Nanobody design against the iron donor protein CyaY

The starting design was a 119-residue nanobody (VHH) directed at CyaY from an Acidobacteriota bacterium. All structures and binding changes described here are computer predictions, not experimental observations.

Target sequence, possibly one domain of the protein: MDISEFQQRASDLFEQLQDGLDRYQDDLDYEFGHAKLVIHALTKPDVYVVNTQQAAFQMWMAGQAKAWHFDWDEQREDWYDAKNKIGIHEALSTCLSQLCGKAITL

Starting nanobody: QVQLQESGGGLVQAGGSLRLSCAASGSISSLNGVGWYRQAPGKLRELVAAINSAGRTGYADSVKGRFTISRDNAKNTVYLQMNSLKAEDTAVYYCNAPQLRGVSMLEYWGQGTQVTVSS

In silico complex, binder last:
């Protein structure tokens, strides 16, 4: 994957995540800048962070003392963590649902 | 925590070649990837070449075909071979690797190595 291709796919992901988060403005807030998305519940101090790691061609996600490393999977057409066997949308949705105590689907 | 130190910069004429070195204080095989970045005065730092732990490489369009990134695990060093240099390649060059997990706010960047391409 060339650097420009990585940057476009990362940009697309950040757009998709922000669009999804905008549906839950009563529960979640986020800040985006410099290829870093910081997400927090309005009622809790905990955060989840999604950022690029361009030198590894990966998207990274972290929160609650856990981390995920997602590679672009051409067959799935998705950012996928092979170690944890989960795509980024499902991973983040699960974590935010647990944090908010209600269903969050991104 | 692996520290990375750049070297090999200098003054070179357009069309010339230069090889930069990125020496690691520990095993480079433990890093998810290593990138070469550059920053010209008044511009943002940009990634120009990267090599991941699997040995896959990627390049910015502006350097594709002219620059080659490689690594030597025995020497714990990542190289940037720069050929057919242009004035537009003048910048401070940095190497860096993702070692941040989660919400760490601190990124460590070395002093870099200056590359100056004269016409």
């Amino acid at each position: 994957m060339d650097i420009s291709e990585f940057q476009q796919r990362a940009s697309d992901l950040f757009e998709q995540l922000q669009d999804g988060l905008d549906r839950y403005q009563d529960d979640l807030d986020y800040e985006f800048g410099h290829a870093k998305l910081v997400i927090h519940a309005l009622t809790k101090p905990d955060v989840y962070v999604v950022n690029t790691q361009q030198a590894a061609f990966q998207m990274w996600m972290a929160g609650q003392a856990k981390a995920w490393h997602f590679d672009w999977d051409e067959q799935r057409e998705d950012w996928y963590d092979a170690k944890n066997k989960i795509g980024i949308h499902e991973a983040l949705s699960t974590c935010l649902s647990q944090l908010c105590g209600k269903a969050i689907t991104l | 925590q692996v520290q990375l130190q750049e070297s090999g910069g200098g003054l070179v004429q357009a069309g010339g070649s230069l090889r930069l070195s990125c020496a690691a204080s520990g095993s480079i095989s433990s890093l998810n990837g290593v990138g070469w970045y550059r920053q010209a005065p008044g511009k943002l730092r940009e990634l120009v070449a990267a090599i991941n732990s699997a040995g896959r490489t990627g390049y910015a369009d502006s350097v594709k075909g002219r620059f080659t990134i490689s690594r030597d695990n025995a020497k714990n060093t990542v190289y940037l071979q720069m050929n057919s240099l242009k004035a537009e390649d003048t910048a401070v060059y940095y190497c860096n690797a993702p070692q941040l997990r989660g919400v760490s706010m601190l990124e460590y960047w070395g002093q870099g190595t200056q590359v100056t391409v004269s016409s």

Residues are numbered sequentially along each chain, not by an antibody scheme. In CDR2, the binder's A50 rested on target A55 and F57, and its N52 on target A56 and F57. N32 in CDR1 hydrogen-bonded to target Q58 and lay against W60, while P98 in CDR3 met target Q53 and W60. From the framework, L47 packed against target I3 and Q54, and K64 formed a salt bridge with target D2. All replacements below were in the binder.

Round 1. L100F changed a CDR3 leucine that only grazed target W60. The design ranked about the same and was not kept. The phenylalanine lay more fully against W60, but the added contact brought no evident gain.

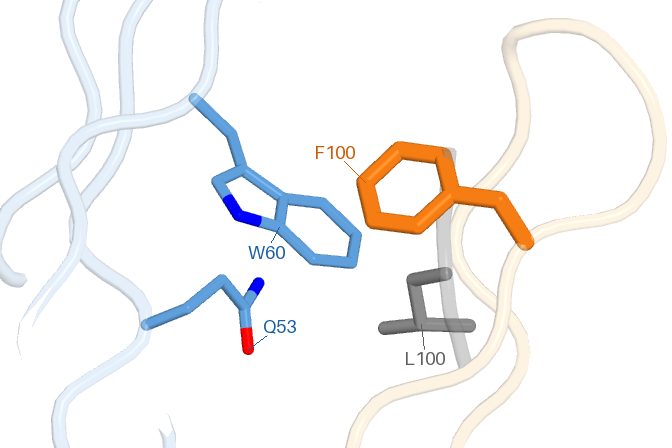
L100F beside target Q53 and W60, with the old side chain gray, the new one orange and target residues blue. In every panel, a dashed line is a polar contact in that particular model; some don't hold up in repeat predictions, and the text doesn't count them.

Round 2. I51F replaced a CDR2 isoleucine in slight contact with target A55. Computed binding fell sharply, and no reliable binding pose emerged. This position usually points into the nanobody's core, so a ring may have distorted the loop.

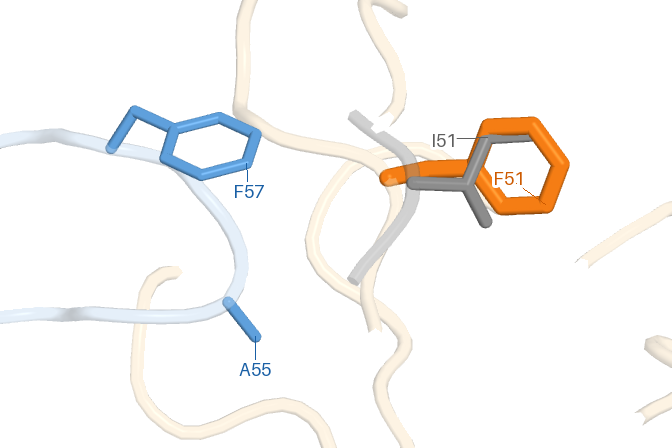
I51F overlaid on the earlier pose, with target A55 and F57.

Round 3. V34D put an acid in place of a CDR1 valine that brushed target A55. The variant ranked far worse and could not be placed confidently on the target. Burying a charge at a largely nonpolar site was probably costly.

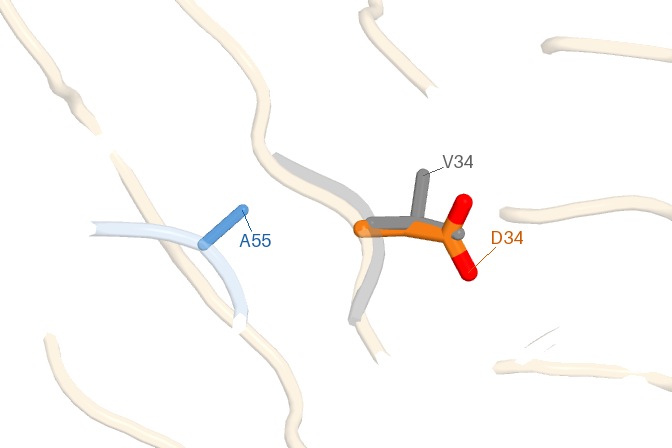
V34D near target A55, superimposed on the earlier pose.

Round 4. N52F/N96Y introduced aromatics in CDR2, where N52 lay on target A56 and F57, and in CDR3, where N96 just reached target A55. Computed binding went far down, leaving no dependable pose. Either ring, or both, may have crowded the interface.

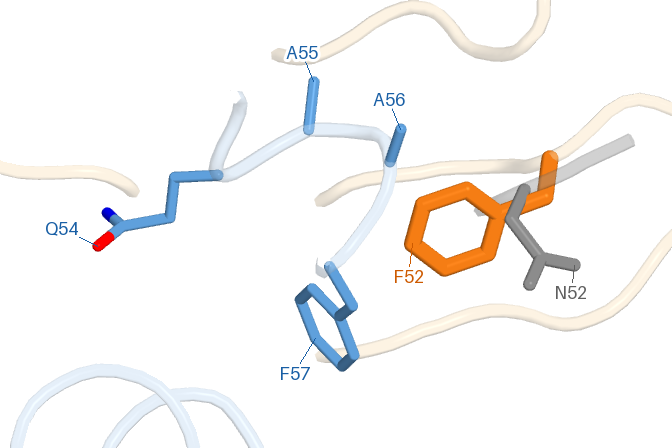
N52F with target Q54, A55, A56 and F57.

Round 5. A50M lengthened the CDR2 alanine resting on target A55 and F57. It ranked far worse, and its placement was uncertain. The space there probably fitted little more than a methyl group.

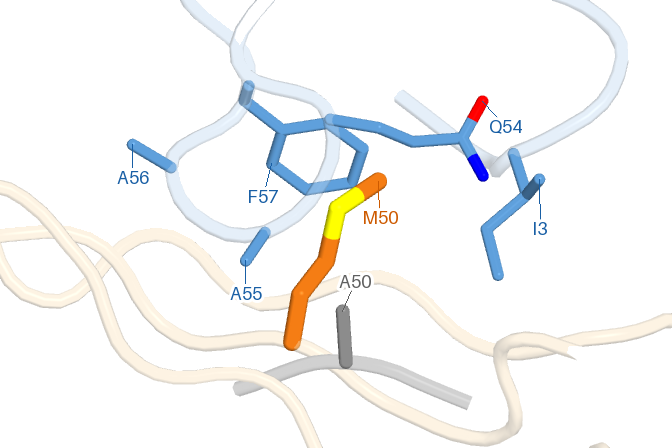
A50M among target I3 and Q54 to F57.

Round 6. V34I/N96Q added a carbon each to a CDR1 and a CDR3 side chain, both marginally touching target A55. The pair ranked better and became the best design so far. I34 still grazed A55, and Q96 lightly reached target Q53 as well. Elsewhere, binder P98, L100 and M105 gained packing on target A55, A67 and M61, respectively, while N32 lost its hydrogen bond to target Q58. The pair may have seated CDR3 more snugly, though neither replacement could be credited alone.

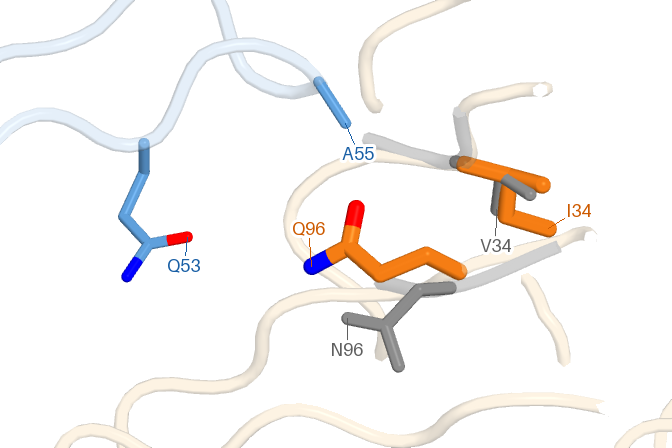
V34I and N96Q with target Q53 and A55.

Round 7. G58L, made on this new background, gave a side chain to a CDR2 glycine that skimmed target M1, D2, I3 and F57. Computed binding dropped steeply. The leucine did pack against D2, I3 and F57, but perhaps by wedging into a gap that needed to stay narrow.

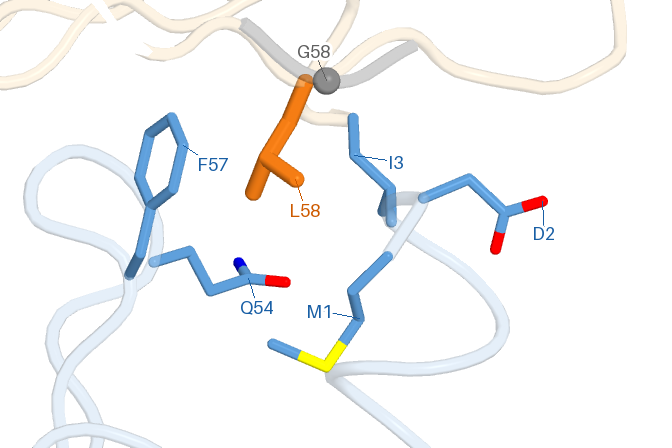
G58L with target M1, D2, I3, Q54 and F57.

Round 8. I34S/L100F altered the isoleucine grazing target A55 and the leucine that now lay on target W60, A67 and H69. The design ranked far worse, with no trustworthy pose. Since L100F had been neutral in round 1, lost hydrophobic bulk at position 34 was the likelier cause, although the background had changed.

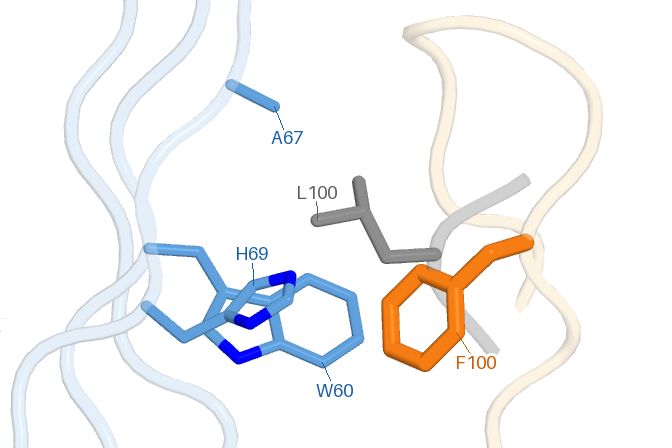
L100F laid onto the earlier pose, with target W60, A67 and H69.

Round 9. Q96L exchanged the glutamine lightly touching target Q53 and A55 for a nonpolar residue. Computed binding went down. The leucine made no consistent target contact, binder L100 left target A67, and binder V103 moved from target A65 and K66 to V47, V49 and A62. Glutamine may therefore have helped position CDR3.

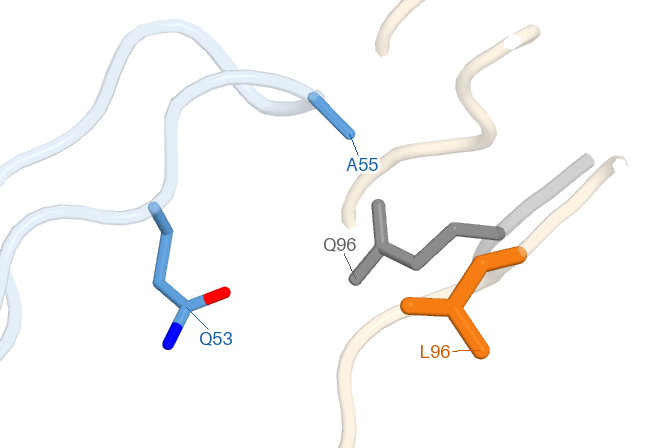
Q96L beside target Q53 and A55.

Round 10. G58K placed lysine at the glycine bordering target M1 to I3 and F57. It ranked far worse and yielded no convincing pose. Despite the nearby acidic D2, lack of room seemed to dominate, as with leucine.

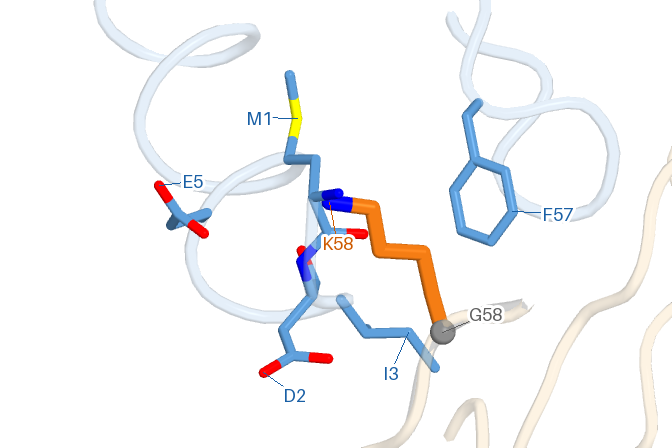
G58K set into the earlier pose, with target M1, D2, I3, E5 and F57.

Round 11. N32W enlarged the CDR1 asparagine lying against target W60. The result ranked worse. The tryptophan packed on target W60 and H69, but binder V103 lost target K66, suggesting that the bulk displaced CDR3.

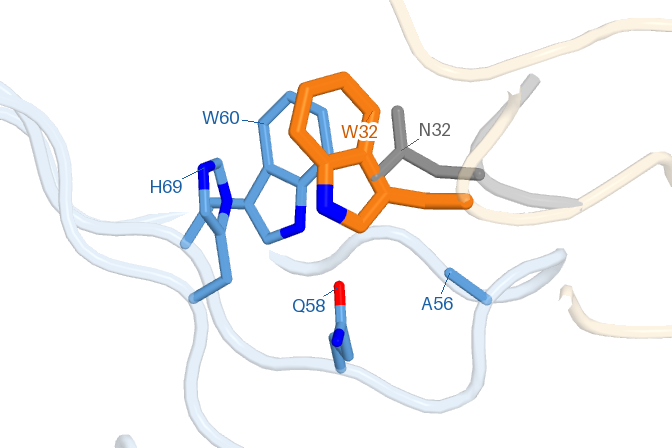
N32W with target A56, Q58, W60 and H69.

Round 12. G33K replaced a CDR1 glycine in faint contact with target A55. Computed binding went down heavily, and no pose could be relied on. A long, charged side chain probably had nowhere to go so near the target.

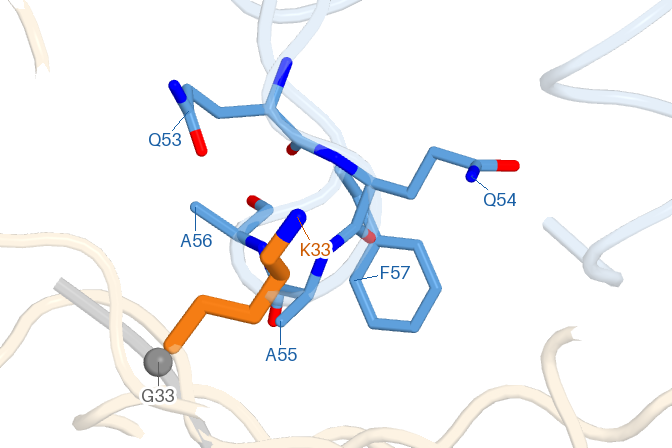
G33K overlaid on the earlier pose, with target Q53 to F57.

Round 13. A50E/L100F changed the alanine on target A55 and F57 and the leucine on target W60, A67 and H69. The pair ranked far worse, without a credible pose. Given rounds 1 and 5, the larger, charged residue at position 50 was the main suspect.

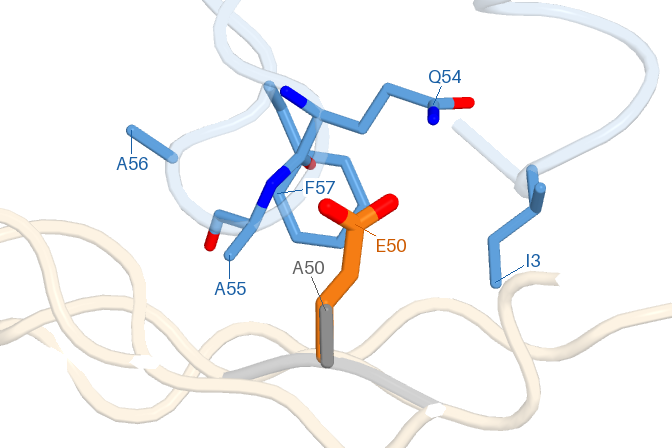
A50E superimposed on the earlier pose, with target I3 and Q54 to F57.

Round 14. L100S made the residue on target W60, A67 and H69 small and polar. Computed binding was essentially unchanged, and leucine stayed. Serine gave up A67 but still packed on W60 and H69 and hydrogen-bonded to H69, perhaps an even trade.

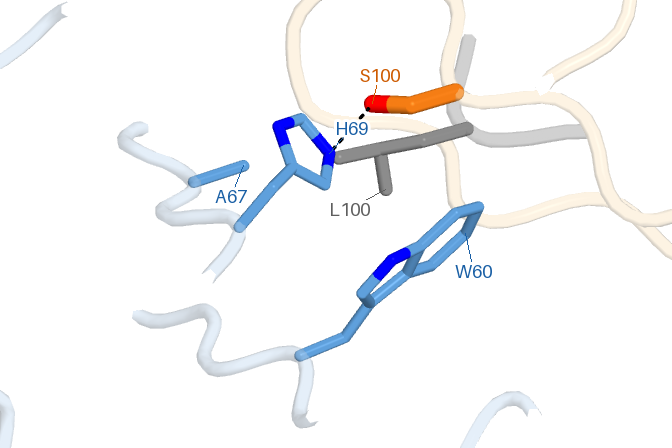
L100S with target W60, A67 and H69.

Round 15. N32R/R56S replaced the asparagine on target W60 and a CDR2 arginine resting on target M1. This ranked worse. R32 reached target W60 and H69, while S56 left M1 and only brushed target F57. Binder P98 and L100 lost target A55 and A67, respectively. Bulk at position 32, as in round 11, or the lost M1 contact could have been responsible.

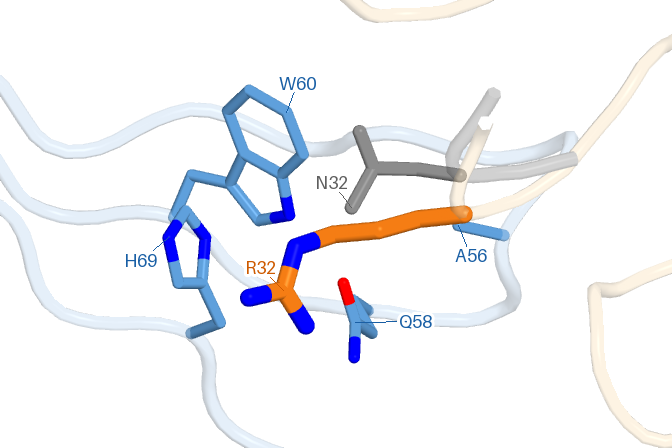
N32R near target A56, Q58, W60 and H69.

Round 16. T57W/Q96S changed a CDR2 threonine grazing target M1 and F57 and the glutamine near target Q53 and A55. Computed binding declined. The tryptophan touched no more than threonine had, and serine made no lasting contact. Binder N32 and N52 gained hydrogen bonds to target Q58 and the A56 backbone, respectively, but binder L100 and V103 lost the same contacts as in round 9. That resemblance implicated the removal of Q96, without clearing T57W.

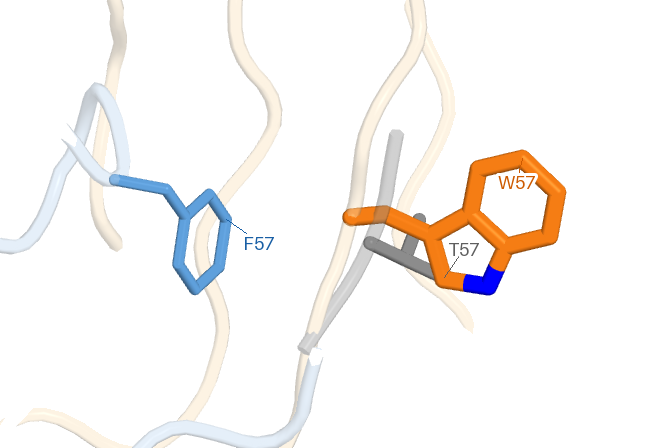
T57W beside target F57.

Round 17. A50K put lysine in place of the alanine against target A55 and F57. It ranked far worse and found no reliable pose. Neutral, acidic and basic replacements had now all accompanied large losses here, pointing to size as the shared problem.

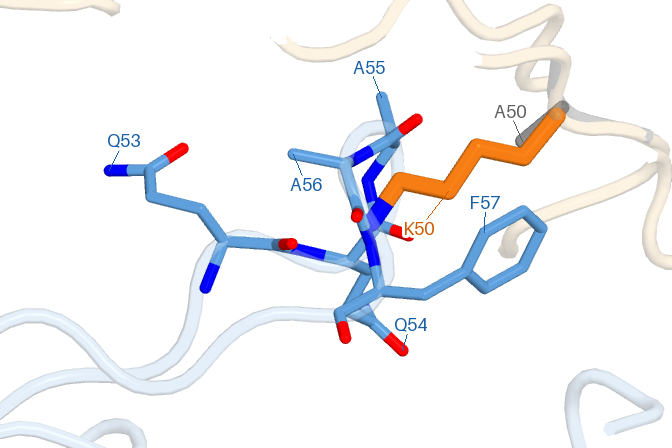
A50K laid onto the earlier pose, with target Q53 to F57.

Round 18. P98V replaced the CDR3 proline packed against target Q53, A55 and W60. Computed binding went up, and the replacement was kept. Valine retained Q53 and W60 but no longer packed on A55, so the contacts did not explain the gain. Releasing proline's backbone constraint may have let the loop settle better.

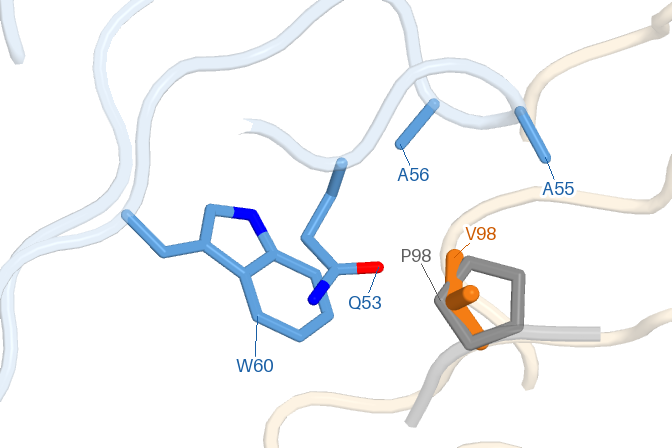
P98V with target Q53, A55, A56 and W60.

The best design overall carried V34I/N96Q/P98V. It ranked far better than the start, with moderate confidence in its predicted interface.

Final nanobody: QVQLQESGGGLVQAGGSLRLSCAASGSISSLNGIGWYRQAPGKLRELVAAINSAGRTGYADSVKGRFTISRDNAKNTVYLQMNSLKAEDTAVYYCQAVQLRGVSMLEYWGQGTQVTVSS

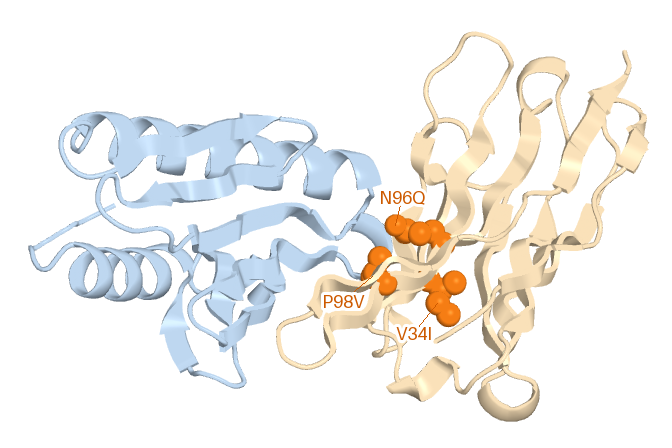
The final complex, with the target pale blue, the binder pale orange and side chains that differ from the start as orange spheres.

The predictions favored a close fit around target A55 to F57, with alanine at binder position 50, glycines at 33 and 58, and I51 and N52 retained. Next to target A55, they favored hydrophobic isoleucine at binder position 34 paired with glutamine at 96.

Target W60 anchored a second patch, contacted by binder N32, V98, L100 and M105. Here the predictions preferred a compact residue at 32 and valine over proline at 98, while 100 tolerated serine and, in the starting design, phenylalanine. CDR3 also covered target M61, A62, A65 to A67 and H69, and loss of its A67 or K66 contacts often accompanied lower computed binding.

At the target's N-terminus, the favored design kept binder L47 on I3, R56 on M1, the K64 salt bridge to D2 and a backbone hydrogen bond from binder Y59 to I3, though none was tested alone. Overall, the predictions argued against added bulk or charge facing target A55 and F57, and against gaining a local contact at the expense of CDR3's placement.